# Editing an antibody Fv against an Actinomycetes head-tail adaptor

The target, a head-tail adaptor from Actinomycetes: MGIPAWLLRHEITVEPYEGSGANGPIYGDARTVRCFLDEGRTAVRNSEGREVTAEAVAYCPLDAGIGTEDRVTALGRESRVLTVKRRDGGGLPTPDHLEVALQ

The starting Fv, numbered sequentially along its heavy (H:) and light (L:) chains: VH: QVQLVQSGAEVKKPGASVKVSCKASGYDFGYIILHWVRQAPGQGLEWMGRILLFVDRTKYAPRLQDRVTMTRDTSTSTVYMELSSLRSEDTAVYYCARNREGTDYGFAVWGQGTTVTVSS VL: DVVMTQSPLSLPVTLGQPASISCKSSQSLLDPGGNNLLNWFQQRPGQSPRRLIYKASNRDSGVPDRFSGSGSGTDFTLKISRVEAEDVGVYYCMQDFSLPYTFGQGTRLEIK

Predicted complex (target, then binder):
């Protein structure tokens, strides 16, 4: 059961991180992802258990294909993906989604 | 038939706290966004904050952020709004409101309101 | 914060005549999906607010078709084609485009 369409009122542009070259990061082709963008500073924990501060959290469909280090443009601002978590709705019988924390 | 039933009227002194409940019938699970809105006597409506029931996340109006807390009890389909450090200007009717599944983030269903009076 | 400005603030209307209420936002309420995130509410004396219109033009369930919403971007209108006695109350617009969500000041509709 996926994230409901009524929640997905925002769009973000995602450029997947494809490694580093001589002139810095290399990004793949941009694509658009529908999401719920929850703006505002939020403390999140990365995969190493460290607390980092996100400037926004995007709630995305599970198939969004967003990874750490991807370059994201949201509301005209470019940022980097800090964390990606697969969420089960906090114990409710709600759909799985991706929680994507943005710098 | 979705209904929101709120707790009864409260009379408080300045500096105290109040905790208002809002119990939902119908859907206990899923895609519920529940908001709190207040209305001072003779005044308009002020949005206080919301809770996303499908994730444990809240956002509050900046004017109230230091004094308001919203929590959920999924076992009873009840949301609580607690406002601390009460002042006379917090005298108002407090409403909960939620979306109707399949429409929007909306304010489709409203509780009956809870009158909170703050007086010395 | 997005400022919502309603006019008029007081609207006396003769029964059976049309009524029109304006709401202007300080910024566009148009989302990427093409929806204008603007709502209209009616509050009858002594009652909770009731949503009439969502996404600028969609009537909520059970709302009579004499109520209609229109507009886009920053300029929105609620119309009542033929005012009835039960329409007495205060009407509010509200944006749910960006936090904090904000209401207009209200328009008091009265029968003259």
């Amino acid at each position: 059961m996926g994230i409901p369409a009524w929640l997905l009122r925002h769009e973000i542009t995602v450029e997947p991180y494809e490694g580093s070259g001589a002139n810095g990061p290399i990004y793949g082709d941009a694509r658009t992802v529908r999401c719920f963008l929850d703006e505002g500073r939020t403390a999140v924990r990365n995969s190493e258990g460290r607390e980092v501060t996100a400037e926004a959290v995007a709630y995305c469909p599970l198939d969004a294909g967003i990874g750490t280090e991807d370059r994201v443009t949201a509301l005209g601002r470019e940022s980097r993906v800090l964390t990606v978590k697969r969420r089960d709705g906090g114990g409710l019988p709600t759909p799985d989604h991706l929680e994507v924390a943005l710098q | 038939q979705v209904q929101l039933v709120q707790s009864g009227a409260e009379v408080k002194k300045p500096g105290a706290s109040v905790k208002v409940s809002c119990k939902a019938s119908g859907y206990d699970f899923g895609y519920i966004i529940l908001h709190w809105v207040r209305q001072a006597p003779g005044q308009g409506l002020e949005w206080m904050g919301r809770i996303l029931l499908f994730v444990d996340r809240t956002k509050y109006a900046p004017r109230l952020q230091d004094r308001v807390t919203m929590t959920r009890d999924t076992s009873t389909s009840t949301v609580y709004m607690e406002l601390s450090s009460l002042r006379s200007e917090d005298t108002a009717v407090y409403y909960c409101a939620r979306n109707r599944e399949g429409t929007d983030y909306g304010f489709a269903v409203w509780g009956q309101g809870t009158t909170v009076t703050v007086s010395s | 914060d997005v400022v919502m400005t309603q006019s008029p603030l007081s609207l006396p209307v003769t029964l059976g005549q049309p009524a029109s209420i304006s709401c202007k936002s300080s910024q566009s309420l148009l989302d990427p999906g093409g929806n204008n995130l603007l709502n209209w509410f009616q509050q009858r004396p002594g009652q909770s607010p009731r949503r009439l219109i969502y996404k600028a033009s969609n009537r909520d369930s059970g709302v009579p078709d004499r109520f209609s919403g229109s507009g886009s971007g920053t300029d929105f209108t609620l119309k009542i084609s033929r005012v009835e006695a039960e329409d007495v109350g205060v009407y509010y617009c509200m944006q749910d485009f960006s936090l904090p969500y904000t209401f207009g000041q209200g328009t008091r509709l009265e029968i003259k």

All structures and effects on binding were computed, not measured.

## Round 1: H:F29V, H:G102Y, L:G33L

With H:F29V, H:G102Y and L:G33L, the Fv was expected to be a stronger binder than the starting design. In CDR-H3, H:Gly102 had only grazed the target's Trp6, whereas H:Tyr102 made a backbone hydrogen bond to it and lay against target Met1. In CDR-L1, L:Leu33 reached target Arg9 and Arg34, where the glycine had held no lasting contact. In CDR-H1, H:Val29 gave up the phenylalanine's contact with target Pro93, and H:Tyr31 lost its packing against Trp6.

The side chains that replaced the glycines probably outweighed those losses, though no edit was tested alone. This variant became the reference, the design on which further edits were made.

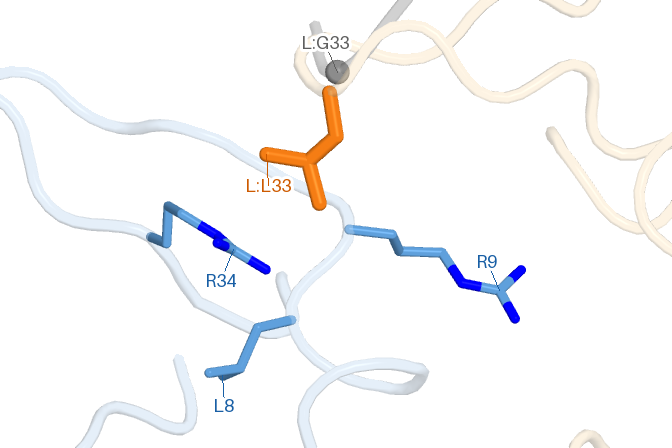
L:G33L beside target Leu8, Arg9 and Arg34, with the old side chain gray, the new one orange and target residues blue. The close-ups each come from a single predicted structure, whose polar contacts are dashed; a bond that most other predictions lack is treated as absent in the text.

## Round 2: H:F54L, H:Y105N, L:P32S

The combination of H:F54L, H:Y105N and L:P32S came out far behind the reference in the prediction. H:Phe54 in CDR-H2 had nestled among target Leu7, Tyr59, Pro95 and His97. H:Tyr105 in CDR-H3 had rested on target Trp6 and Arg9, hydrogen bonding to the latter, while L:Pro32 in CDR-L1 was peripheral. The variant could not be placed reliably on the target, so the loss of the aromatic rings is only a plausible cause.

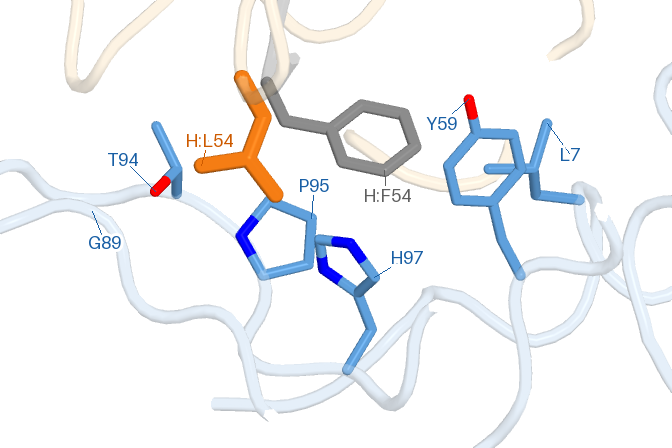
H:F54L laid onto the earlier design's pose, near target Leu7, Tyr59, Pro95 and His97.

## Round 3: H:F54L, H:R57K, H:Y105R

Predicted affinity was much lower with H:F54L, H:R57K and H:Y105R. The same rings were removed, along with H:Arg57 in CDR-H2, which had formed a salt bridge with target Glu99 and a hydrogen bond to target Tyr59. No dependable pose emerged. An arginine at H:105 might also have been repelled by the target's Arg9.

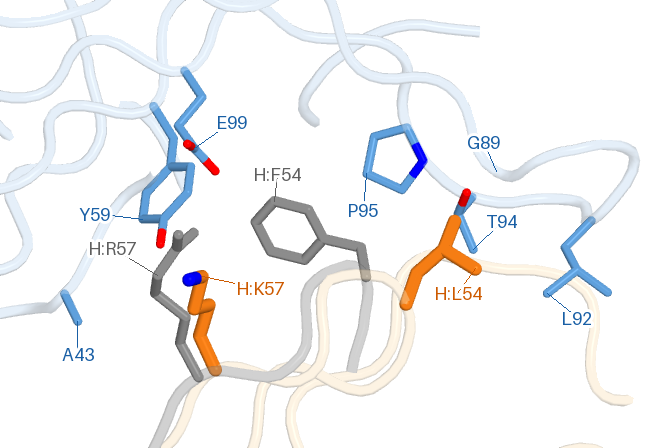
H:F54L and H:R57K laid onto the earlier design's pose, near target Tyr59, Pro95 and Glu99.

## Round 4: H:I33P

The predicted effect of H:I33P in CDR-H1 was strongly negative. H:Ile33 had no stable contact with the target, and the variant's placement was uncertain, so contacts do not explain the result. Proline lacks a backbone amide hydrogen and restricts backbone angles, which may have distorted the base of the loop.

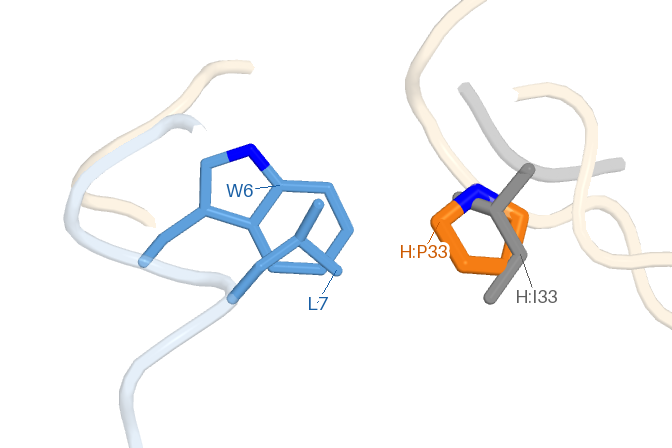
H:I33P with target Trp6 and Leu7.

## Round 5: H:F54A

On its own, H:F54A was expected to give a far weaker binder. A methyl group can cover little of the surface that the phenyl ring had shared with target Leu7, Tyr59, Pro95 and His97. Although no trustworthy complex was obtained, this isolated edit suggests that the largely hydrophobic patch needs a bulky partner.

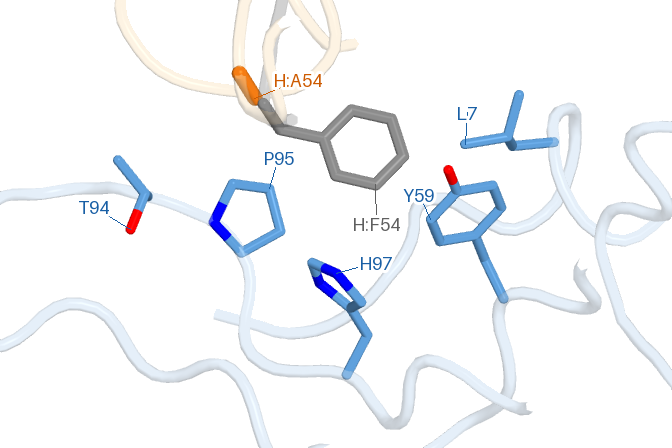
H:F54A among target Leu7, Tyr59, Pro95 and His97.

## Round 6: H:L52F, L:L33F, L:D96T

Together, H:L52F, L:L33F and L:D96T lowered predicted affinity sharply. H:Leu52 in CDR-H2 had fitted against target Phe36 and Tyr59, and L:Leu33 against target Arg9 and Arg34. L:Asp96 in CDR-L3 had held Arg9 through a salt bridge and a backbone hydrogen bond. Crowding by the larger rings or loss of the negative charge could be responsible, but the variant's pose was too uncertain to tell.

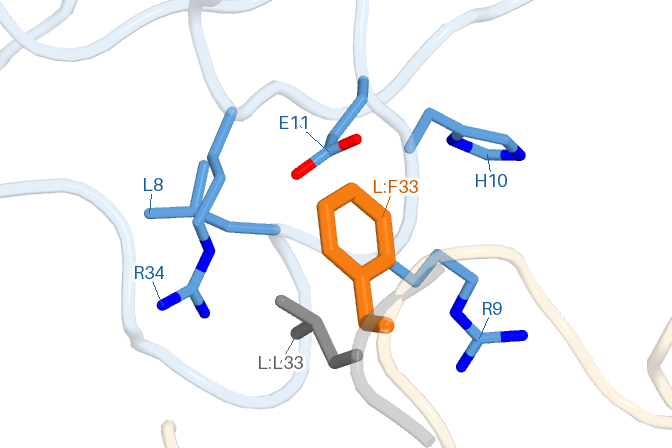
L:L33F laid onto the earlier design's pose, near target Arg9, Glu11 and Arg34.

## Round 7: H:L52R, H:V55L, H:K59T

The CDR-H2 edits H:L52R, H:V55L and H:K59T fell far behind in the prediction. In the reference, H:Val55 touched target Tyr59, while H:Lys59 paired with target Asp38, hydrogen bonded to the backbone of Glu39 and lay against Gly40. The new contacts could not be established. Threonine cannot keep that salt bridge, and arginine at H:52 would put a charge where leucine had met aromatic rings, so either may have hurt.

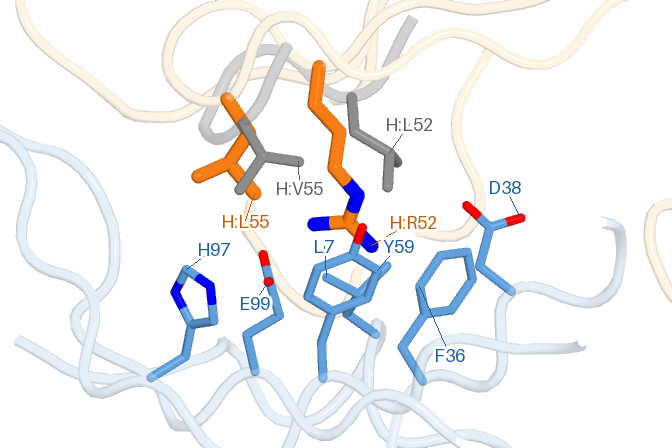
H:L52R and H:V55L laid onto the earlier design's pose, near target Phe36, Asp38 and Tyr59.

## Round 8: H:D104P

Predicted affinity was much higher with H:D104P in CDR-H3. The aspartate had merely brushed target Trp6, but the proline packed against Trp6, Leu7 and Arg9. The Fv also shifted on the target: H:Tyr31 regained Trp6, H:Ile33 met Phe36, and H:Leu52 traded Tyr59 for Asp38, while H:Asn99 and H:Tyr105 no longer packed against Trp6.

A compact nonpolar ring probably suits this surface better than a carboxylate, which is costly to strip of water, and it may also have stiffened the loop. The edit was carried forward in the new reference.

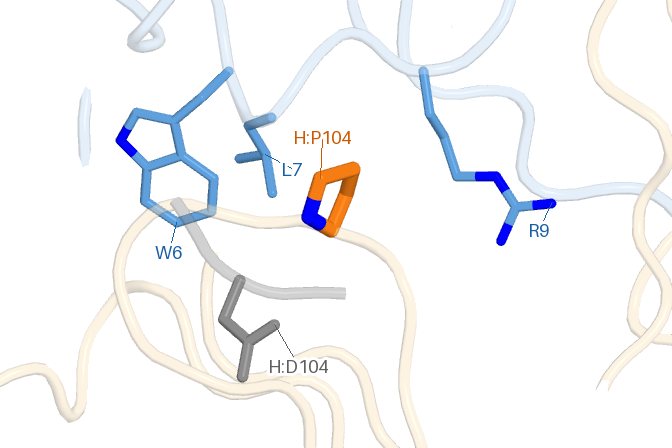
H:D104P with target Trp6, Leu7 and Arg9, the old binder laid onto the new pose.

## Round 9: H:R57K

H:R57K left predicted affinity about the same and was not kept. Lysine lost the arginine's hydrogen bond to target Tyr59 and its salt bridge with Glu99, but also its close approach to the like-charged target Arg87. Elsewhere, H:Tyr31 and H:Ile33 gained target Leu7, while H:Phe54 lost Tyr59 and H:Lys59 lost a hydrogen bond to target Thr42. These changes may have cancelled out, which hints that the aromatic replacements mattered more in round 3.

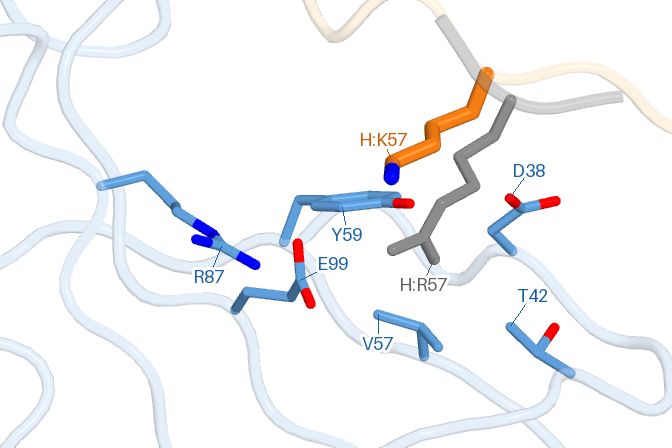
H:R57K with target Asp38, Tyr59, Arg87 and Glu99.

## Round 10: H:F54S, H:N99V, L:L33Y

A variant carrying H:F54S, H:N99V and L:L33Y was expected to be a much weaker binder. H:Phe54 had covered target Leu7, Phe36 and Tyr59, L:Leu33 had leaned on target Glu11 and Arg34, and H:Asn99 in CDR-H3 had only skimmed the target. Modelling settled on no clear arrangement. A small polar residue at H:54 is a likely contributor, given round 5, although the other edits may share the blame.

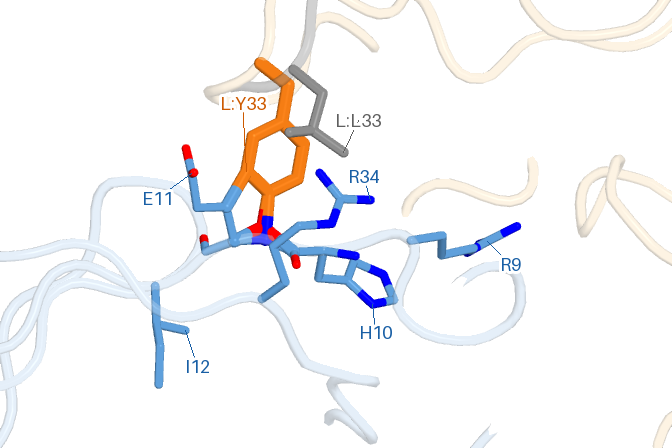
L:L33Y with target Arg9, Glu11 and Arg34.

## Round 11: H:L53Y, H:K59N, H:P104M

For H:L53Y, H:K59N and H:P104M, the predicted effect was large and negative. H:Leu53 in CDR-H2 had sat at the rim, near target Leu92 and Thr94. The other edits removed the charge that paired with target Asp38 and the proline that fitted Trp6, Leu7 and Arg9. Those seem the likelier causes, but there was no reliable structure to check.

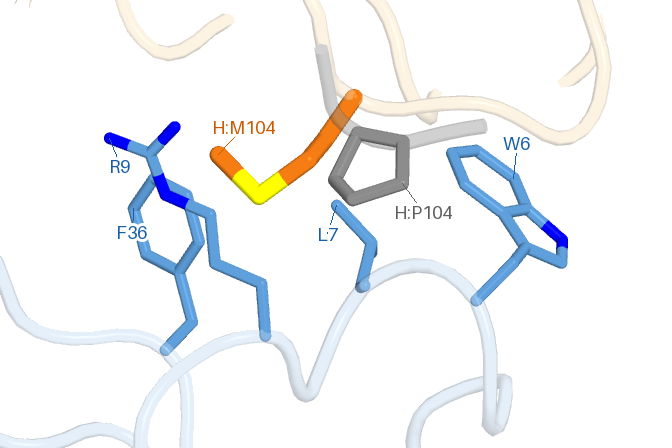
H:P104M with target Trp6, Leu7, Arg9 and Phe36.

## Round 12: L:S98Q

L:S98Q in CDR-L3 came out about level with the reference in the prediction. Serine and glutamine alike made only glancing contact with target Glu39. The longer side chain apparently found nothing more to hold, and the serine stayed.

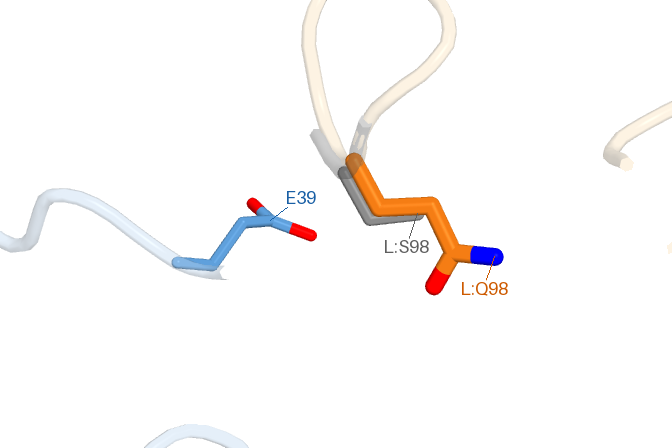
L:S98Q beside target Glu39.

## Round 13: H:L52Y

With H:L52Y, predicted affinity was far lower. Tyrosine kept the leucine's packing against target Phe36 and Asp38 and even added a hydrogen bond to Asp38, while L:Pro32 gained target Leu75. However, packing was lost between H:Phe54 and target Tyr59, H:Lys59 and Asp38, and L:Leu33 and target Glu11. The larger ring may have unsettled its neighbours, showing how a new hydrogen bond can come with a poorer overall fit.

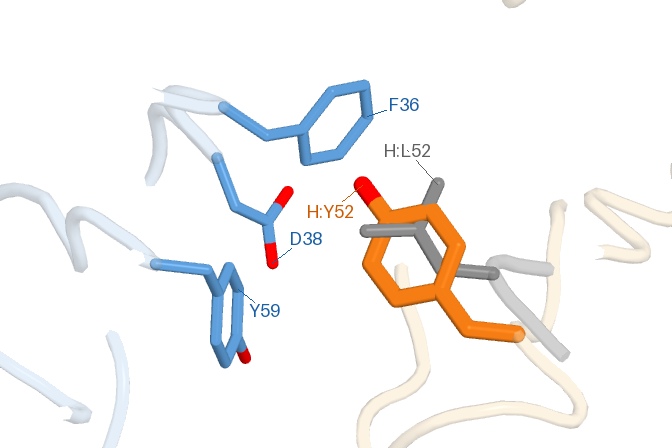
H:L52Y with target Phe36, Asp38 and Tyr59.

## Round 14: H:L53F, H:F54Y, H:V55I

The adjacent edits H:L53F, H:F54Y and H:V55I put the design far behind in the prediction. H:Phe53 remained marginal. H:Tyr54 kept target Leu7 and reached Pro95, but let go of Phe36 and Tyr59, while H:Ile55 added target His97 to the valine's contact with Tyr59. H:Leu52 moved from target Asp38 to Tyr59, and H:Arg57 now packed against Tyr59 instead of hydrogen bonding to it. Each edit added bulk, perhaps more in total than this closely fitted loop could accommodate.

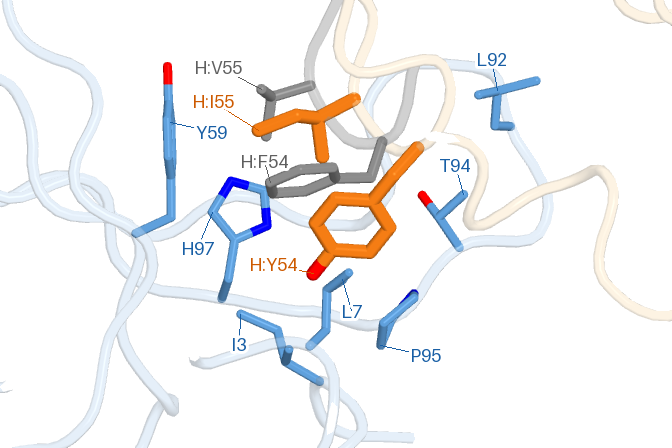
H:F54Y and H:V55I with target Leu7, Tyr59, Pro95 and His97.

## Round 15: H:G30I, L:S98T, L:Y101D

The predicted effect of H:G30I, L:S98T and L:Y101D was positive. In CDR-H1, H:Ile30 settled against target Pro93, which the glycine had hardly reached. In CDR-L3, L:Thr98 turned a faint contact with target Glu39 into a hydrogen bond, whereas L:Asp101 lost the tyrosine's light touch on target Arg9. The salt bridge from L:Asp96 to Arg9 and the packing of L:Leu99 against Glu39 also disappeared.

The new nonpolar contact and hydrogen bond plausibly outweighed the losses, but the credit cannot be divided. All three edits passed into the reference.

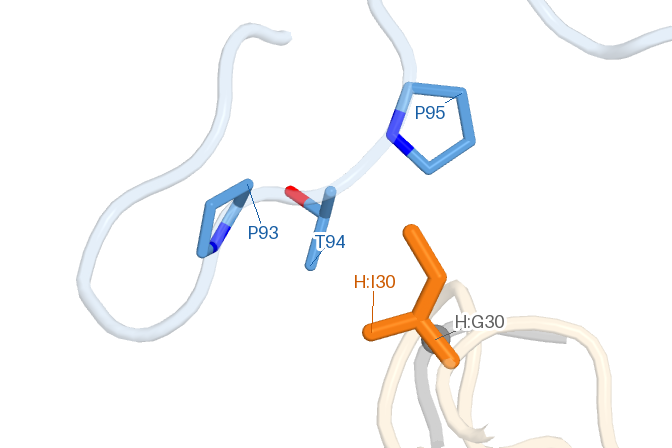
H:G30I with target Pro93, Thr94 and Pro95.

## Round 16: H:Y31F, H:K59D, H:P104L

A much weaker binder was expected from H:Y31F, H:K59D and H:P104L. H:Tyr31 had lain against target Pro4, Trp6 and Pro95, and H:Pro104 against Trp6, Leu7 and Arg9. The variant's binding mode was unresolved. Reversing the charge at H:59 would turn attraction to target Asp38 into repulsion, and losing the proline may have added to the cost.

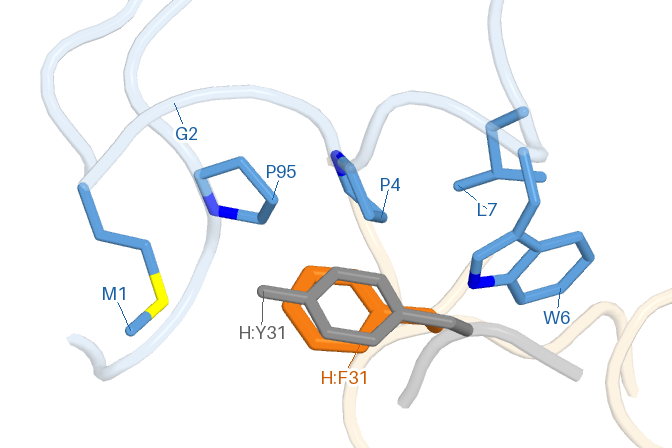
H:Y31F with target Pro4, Trp6 and Pro95.

## Round 17: L:F97L

The predicted effect of L:F97L in CDR-L3 was roughly neutral. Phenylalanine had rested on target Leu75, while leucine only grazed Leu75 and Glu39. That packing therefore seems to contribute little, and the reference was unchanged.

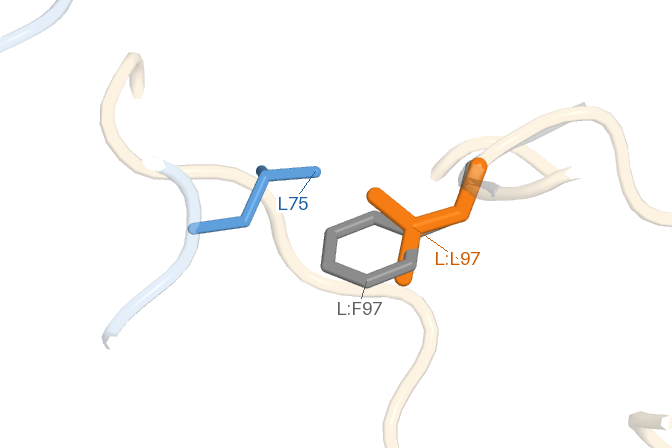
L:F97L beside target Leu75.

## Round 18: H:I30T, H:R50I, H:V55H

Predicted affinity dropped steeply with H:I30T, H:R50I and H:V55H. H:Thr30 lost the contact with target Pro93, and H:Ile50 in CDR-H2 offered nothing in place of the arginine's salt bridge with target Asp38. H:His55 still met target Tyr59, but the pose shifted and H:Phe54 came away from target Pro95. The lost charge pair may have mattered, though it was not tested alone.

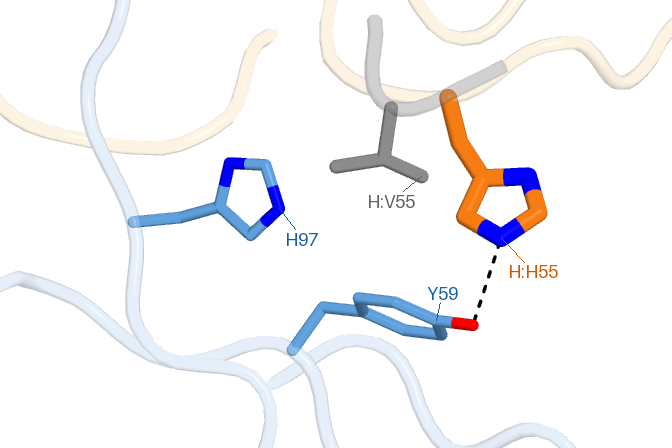
H:V55H with target Tyr59 and His97.

## The best design

The reference from round 15 was the best overall, with far higher predicted affinity than the start. It carried H:F29V, H:G30I, H:G102Y, H:D104P, L:G33L, L:S98T and L:Y101D, and its interface was modelled with confidence.

Its sequence: VH: QVQLVQSGAEVKKPGASVKVSCKASGYDVIYIILHWVRQAPGQGLEWMGRILLFVDRTKYAPRLQDRVTMTRDTSTSTVYMELSSLRSEDTAVYYCARNREYTPYGFAVWGQGTTVTVSS VL: DVVMTQSPLSLPVTLGQPASISCKSSQSLLDPLGNNLLNWFQQRPGQSPRRLIYKASNRDSGVPDRFSGSGSGTDFTLKISRVEAEDVGVYYCMQDFTLPDTFGQGTRLEIK

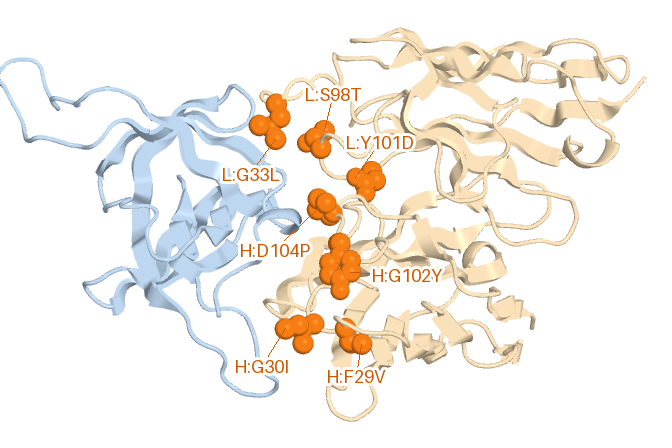
The whole final complex, with the target pale blue, the binder pale orange and side chains that differ from the start as orange spheres.

## What this target wants from a binder

The predictions favor nonpolar cover for the target's Trp6, Leu7, Phe36, Tyr59 and Pro95. The clearest evidence, from single edits, supports proline at H:104, phenylalanine at H:54 and leucine at H:52, with H:Tyr31, H:Ile33 and H:Val55 completing that surface. Hydrophobic or aromatic side chains in place of glycine at H:30, H:102 and L:33 were also favored, though only within groups of edits.

Around this core, the favored designs kept positive charges at H:50 and H:59 facing target Asp38. They met target Arg9 with H:Tyr105 and a backbone hydrogen bond involving L:Asp96, and the best reached target Glu39 with the small polar L:Thr98. Lysine at H:57, leucine at L:97 and glutamine at L:98 made little predicted difference.

The predictions argue against shrinking H:54, placing tyrosine at H:52, putting proline at H:33 or leaving aspartate at H:104. Less directly, they also discourage adding bulk across CDR-H2 and removing the positive charges that face Asp38.